# A nanobody against a bacterial VbhA antitoxin domain

The target, an antitoxin VbhA domain-containing protein: MGIKNDIEKFASDHKIALRDYQKSNLRNIEREYDGGKIDKDGVVNKVAFELKKEGRLLSSGEMRELKGKLH

The starting nanobody: QVQLQESGGGLVQAGGSLRLSCAASGRTFSLRVIGWFRQAPGKEREFVATVLWRTGATVYADFVKGRFTLSRDNAKNMVYLQMNSLKPEDTAVYYCGAILRSSRRGGFRGFDYWGQGTQVTVSS

Predicted structure:
């Protein structure tokens, strides 16, 4: 149903552990997407920025994969 | 099927206020998201503010910065955009848009229902 679950599944599939503050930020991203403020590209960009905070740099292929998993 | 009709646009001086209204009719029980976009000449339609119908949560564009307030009147199936501290760059046609519960799309692409728009002109 929500894109937060899609993002969490992507993270799990790639062995990325999300900190609590990151999970909180994913709720905000989901709210913006659900409300129509951002599209899937906006979601991917914000998630990539979020993971970078903890040293995880997504490849362009991983970013495309994430986008493809968003419902 | 939902029909949307905007009203309340007009000419106002910079610093002034306007209240836009959107009347929703038809299968309004199917609403998931409703709110406002705007389009200035030569520009793409731009997100302004929406409310998630089930939760009442509002989402605002960054440029709003507290100047606009989205509200609704459930009894009348009305959604309002109170616009304060208006600036010339707020000049645009303002559209009411909606996403229905049946939509399988999120983000901007989920907005399948639109009103005809109401012109807001802010003079300096």
């Amino acid at each position: 149903m929500g894109i937060k679950n899609d993002i969490e599944k992507f993270a799990s599939d790639h062995k990325i552990a999300l900190r609590d503050y990151q999970k909180s930020n994913l709720r905000n991203i989901e709210r913006e997407y659900d409300g129509g403020k951002i599209d899937k590209d906006g979601v991917v960009n914000k998630v990539a920025f979020e993971l970078k905070k903890e040293g995880r740099l997504l490849s362009s292929g991983e970013m495309r994969e994430l986008k493809g998993k968003l419902h | 099927q939902v029909q949307l009709q905007e009203s309340g646009g007009g000419l106002v001086q910079a610093g002034g206020s306007l209240r836009l209204s959107c009347a929703a009719s038809g299968r309004t029980f199917s609403l998931r998201v409703i709110g406002w976009f705007r389009q200035a000449p030569g520009k793409e339609r731009e997100f302004v503010a929406t409310v998630l119908w089930r939760t009442g949560a509002t989402v605002y564009a960054d440029f709003v910065k507290g100047r606009f307030t989205l509200s609704r009147d459930n009894a009348k199936n009305m959604v309002y955009l109170q616009m304060n501290s208006l600036k010339p760059e707020d000049t645009a046609v303002y559209y009411c848009g909606a996403i229905l519960r049946s939509s399988r799309r999120g983000g901007f692409r989920g907005f399948d229902y639109w009103g005809q728009g109401t012109q807001v002109t802010v003079s300096s």

The site lay where a target helix, ending in E30 to G35, turned into a loop at G36 and K37. The binder's framework met this loop, with F47 against both residues, the Y60 backbone hydrogen-bonded to K37, and D62 salt-bridged to that same lysine. Numbering is sequential along each chain, not by an antibody scheme.

All structures, and all verdicts on whether a swap helped or hurt binding, were computed rather than measured. Each mutant was built on and compared with the incumbent, the best design so far.

## CDR3 beside the target loop

For G106E, the computation gave weaker binding. The binder's glycine had grazed target Y33, and the mutant had no reliable pose. Glutamate may have cost the loop flexibility or added unwanted bulk.

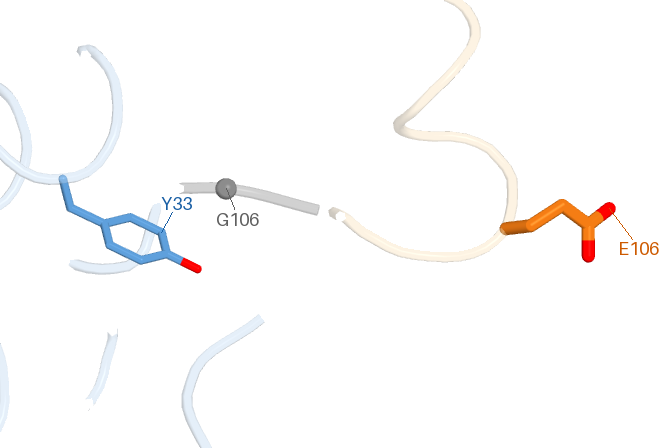
G106E laid onto the incumbent's pose near target Y33, with the old residue gray, the new one orange and the target's residues blue. Throughout, dashed lines are the polar contacts of just the one model drawn; the text goes by what most predictions agree on, which may be fewer bonds.

The double mutant F108Y/F111K was predicted to be looser than the incumbent. Binder F108 had rested on target D39, while F111 had brushed G35 and G36. Both swaps added polarity, but without a dependable model neither could be singled out.

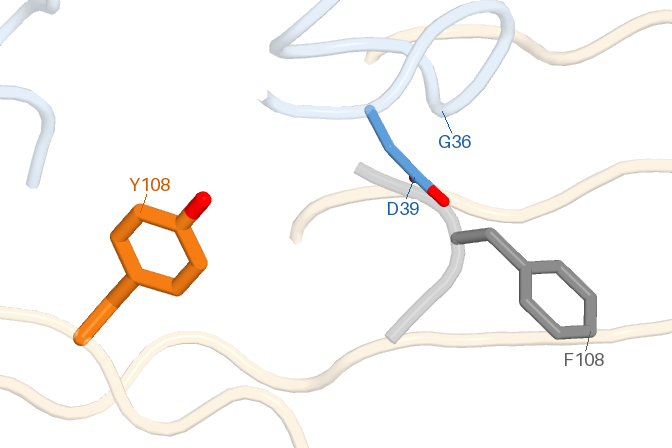
F108Y on the incumbent's pose, with target G36 and D39.

R109G pushed predicted binding downward. The binder's arginine had only skimmed target D39, and the mutant's placement was uncertain. Losing a positive charge near that aspartate, or slackening the loop, might have been responsible.

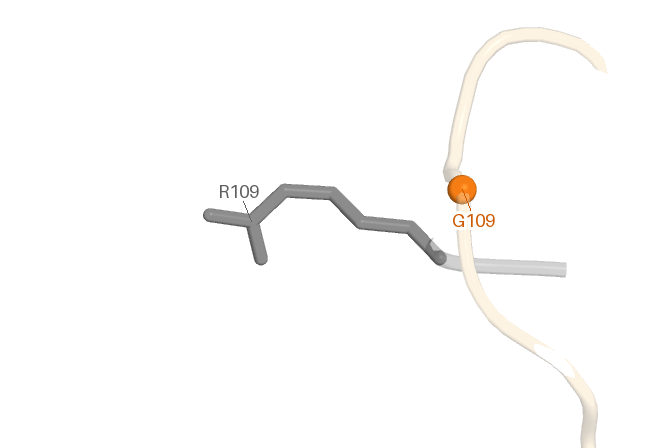
R109G on the incumbent's pose, with no target residue close enough to draw.

## CDR2, CDR1 and CDR3 around the helix end

With T58D and V59D, the binder's modelled hold loosened. In CDR2, the T58 backbone had hydrogen-bonded to target R31, and V59 had lain against R31 and K37. Acids might seem natural partners for those basic residues, yet no convincing pose emerged. Perhaps their aliphatic stems preferred valine, or nearby target E32 repelled the new charges.

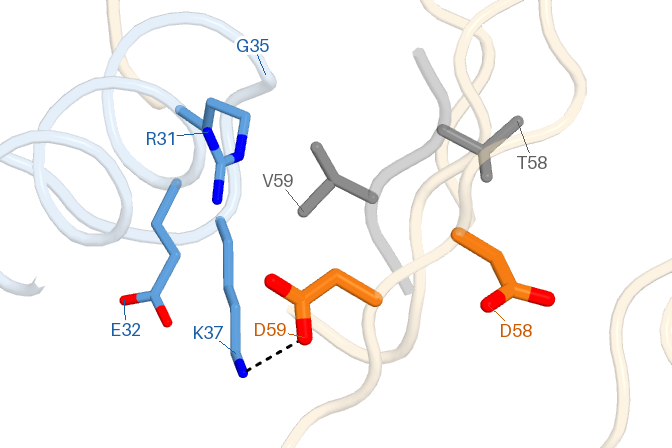
T58D and V59D with target R31, E32, G35 and K37.

For V59A with G106M, computed binding was weaker. Alanine trimmed the binder side chain that had met target R31 and K37, while methionine added bulk near target Y33. Lost packing would fit both swaps at position 59, but neither was tested alone, and this mutant could not be placed reliably.

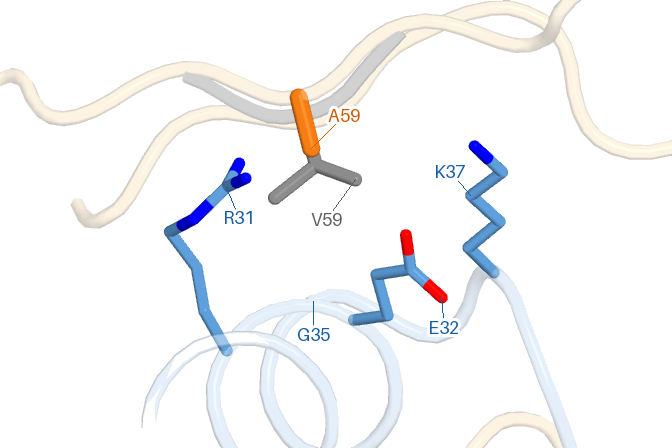
V59A on the incumbent's pose, with target R31, E32, G35 and K37.

V33Q with F111R was expected to bind more loosely than the incumbent. Binder V33, in CDR1, had sat on target G35, with F111 lightly touching G35 and G36. Glycines expose a flat stretch of backbone that nonpolar groups can cover, and long polar side chains may have done that poorly. The new contacts remained uncertain.

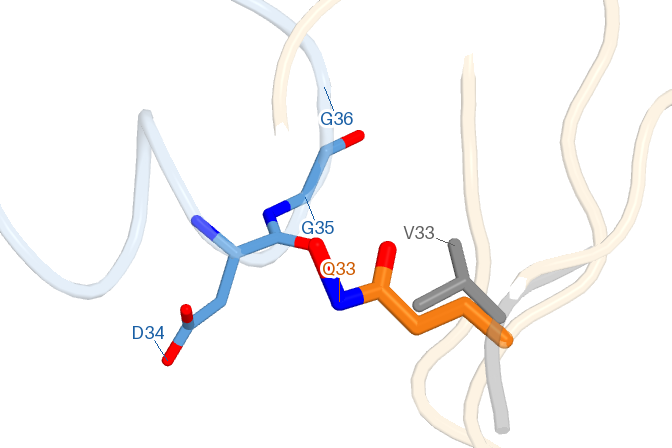
V33Q with target D34, G35 and G36.

V33E with G106S drove predicted binding down and left no trustworthy pose. The valine covering target G35 became an acid close to target D34, so repulsion was plausible. The serine, replacing the glycine beside target Y33, could also have contributed.

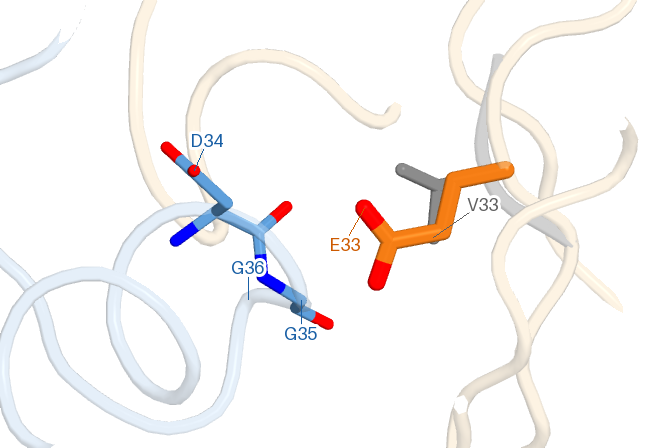
V33E on the incumbent's pose, with target D34, G35 and G36.

## Along the CDR3 loop

With G107R and F108Y, the predicted grip slackened. Binder G107 had made a main-chain hydrogen bond with the backbone of target Y33, next to the contact between F108 and target D39. Arginine may have crowded that close approach, although the pose was unresolved and the tyrosine's share unknown.

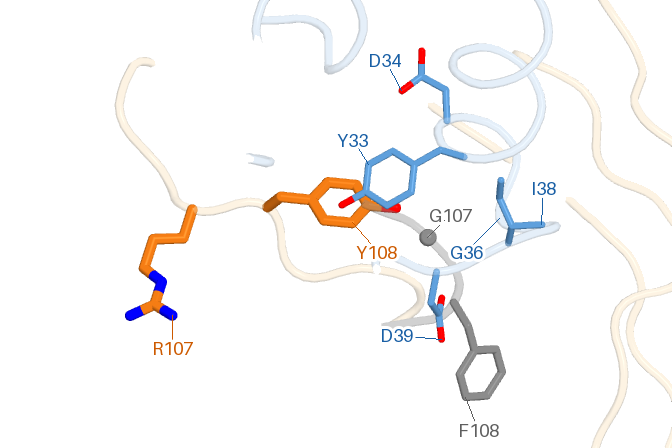
G107R and F108Y on the incumbent's pose, with target Y33, D34, G36, I38 and D39.

For G107S alone, the calculation returned weaker binding. Even this small side chain left no dependable pose in which to find the bond to target Y33. That suggested a need for glycine itself, either for its size or for the backbone angles it allows.

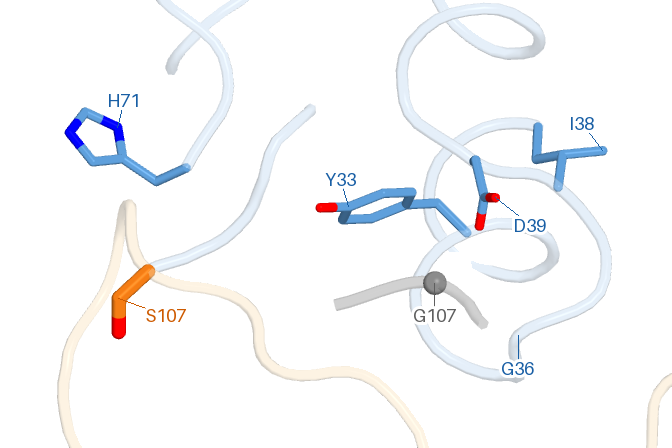
G107S on the incumbent's pose, with target Y33, G36, I38, D39 and H71.

R104K was predicted to be tighter than the incumbent, and took its place. Neither arginine nor lysine at this CDR3 position made a persistent contact with the target, so the contacts did not explain the gain. K104 was carried forward.

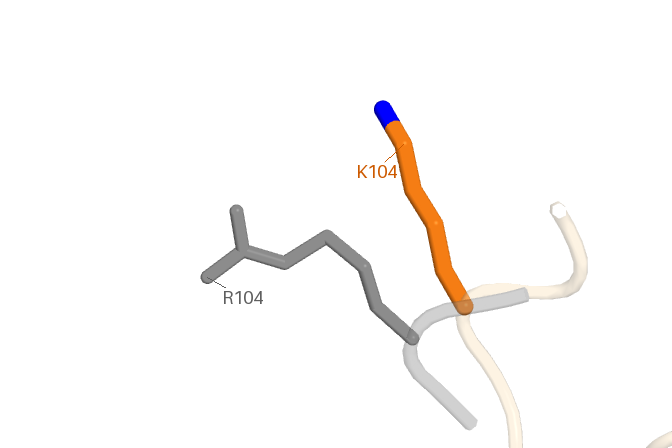
R104K, with no target residue close enough to draw.

G107V pushed predicted binding sharply downward. In the new incumbent, the glycine lay in glancing contact with target Y33, G36, I38 and D39; with valine, no clear pose formed. As with serine and arginine, a side chain here probably crowded the target or distorted the loop.

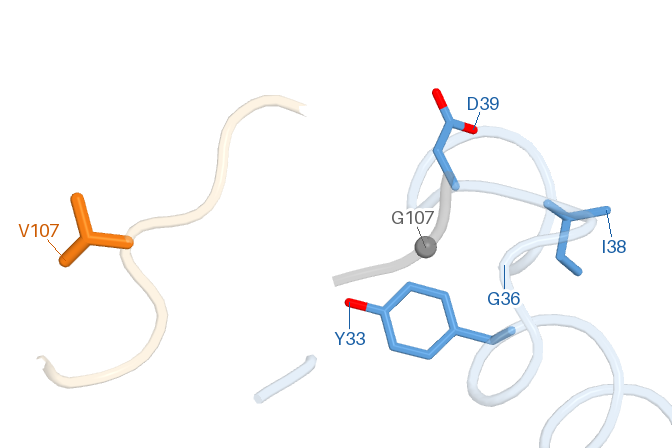
G107V on the incumbent's pose, with target Y33, G36, I38 and D39.

## The surface facing target D34, G35 and G36

With T50Y, the modelled hold loosened greatly. Binder T50, in CDR2, had hydrogen-bonded to the backbone of target G35. Tyrosine also has a hydroxyl, but carries it much farther out on a ring that probably did not fit. The mutant had no credible placement.

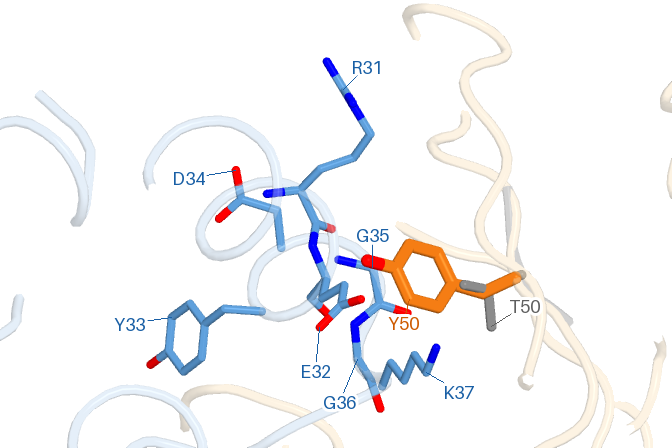
T50Y on the incumbent's pose, with target R31 through K37.

For F111R alone, computed binding was far weaker. The incumbent's F111 rested on target G36, whereas the arginine mutant gave no well-defined complex. This isolated a swap previously made in a pair, and suggested that the glycine surface preferred a flat nonpolar ring to a charged chain.

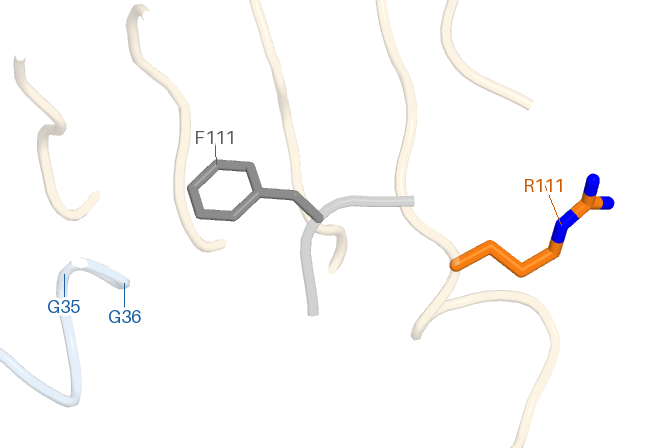
F111R on the incumbent's pose, with target G35 and G36.

T50N with G106L was predicted to be much looser than the incumbent. Asparagine may have lacked the geometry for threonine's bond to target G35, and leucine replaced the glycine beside target Y33. The pose was too uncertain to separate the two, though every mutant that gave up binder G106 had fared worse.

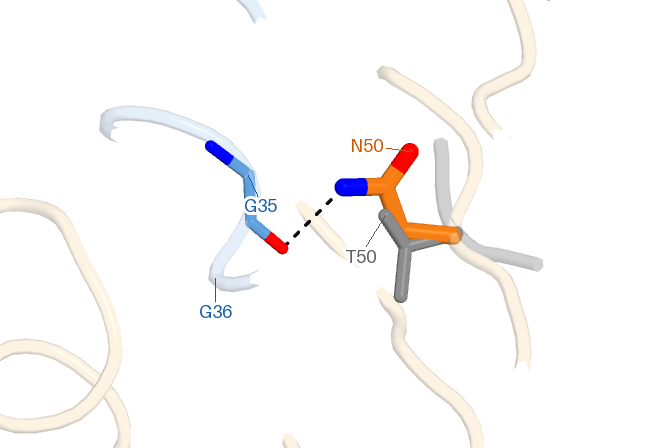
T50N with target G35 and G36.

V33E by itself sent predicted binding steeply down. Replacing the valine on target G35 was thus enough to do damage in this incumbent, without G106S. No reliable pose remained, but lost nonpolar packing would fit both glutamine and glutamate, with repulsion from target D34 a possible extra cost for the acid.

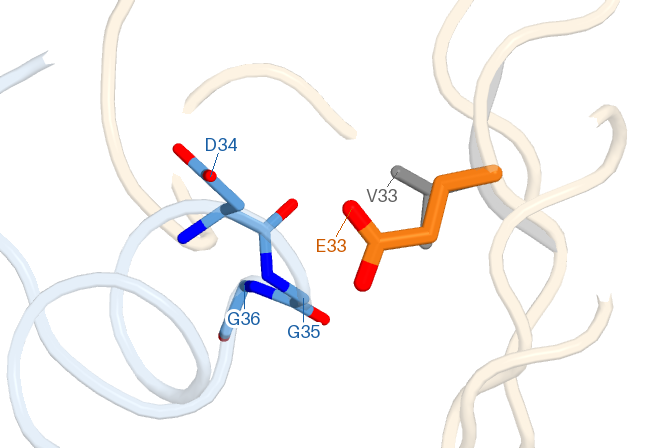
V33E on the incumbent's pose, beside target D34, G35 and G36.

With L52Y and I99K, the modelled hold tightened greatly, and both swaps were kept. In CDR2, L52 had only brushed target D34 and G35. Tyrosine packed against R31, D34 and G35 and hydrogen-bonded to the backbones of R31 and G35. In CDR3, I99 had made no lasting contact, whereas lysine formed a salt bridge with target D34 and a hydrogen bond to its backbone.

Elsewhere, binder R32 gained a salt bridge to D34 and F111 gained packing on G35, while F108 lost its contact with target D39. The C-terminal end of a helix exposes carbonyl oxygens, so hydrogen-bond donors and positive charge probably suited this spot, particularly with an aspartate there. Because the swaps arrived together, neither could take the credit alone.

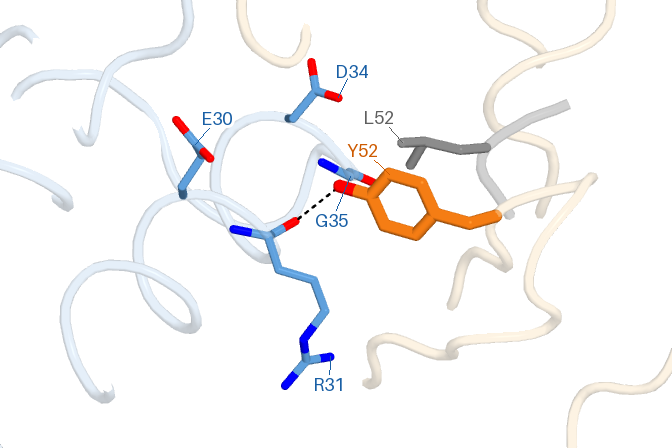
L52Y with target E30, R31, D34 and G35.

## The interface as a whole

The best design carried L52Y, I99K and R104K. It was predicted to bind far better than the start, with moderate confidence in the modelled interface.

Its sequence: QVQLQESGGGLVQAGGSLRLSCAASGRTFSLRVIGWFRQAPGKEREFVATVYWRTGATVYADFVKGRFTLSRDNAKNMVYLQMNSLKPEDTAVYYCGAKLRSSKRGGFRGFDYWGQGTQVTVSS

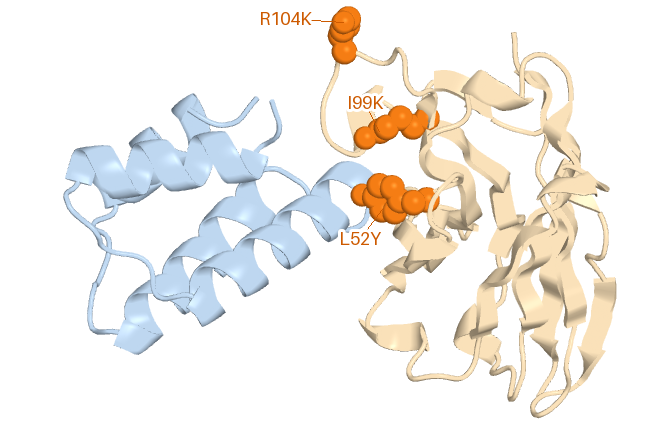
The whole final complex, with the target pale blue, the binder pale orange and the side chains that differ from the start as orange spheres.

The predictions favored a binder that surrounded the helix end. Target D34 was met by positive charges at binder positions 32 and 99, and the neighboring backbone by a tyrosine at 52 and a compact threonine at 50. Target G35 and G36 were covered by nonpolar side chains, the binder's V33, F47 and F111. Binder T58, V59, Y60 and D62 engaged target R31 and K37 through backbone bonds, packing and a salt bridge, although the framework contacts were never varied. In CDR3, the predictions favored glycine at 106 and 107, arginine over glycine at 109 and, for no evident reason, lysine at 104.

They argued against an acid at binder position 33, a positive charge at 111, a large ring at 50, and side chains on either of those CDR3 glycines. Acids at 58 and 59 also looked best avoided, though they were tested only as a pair.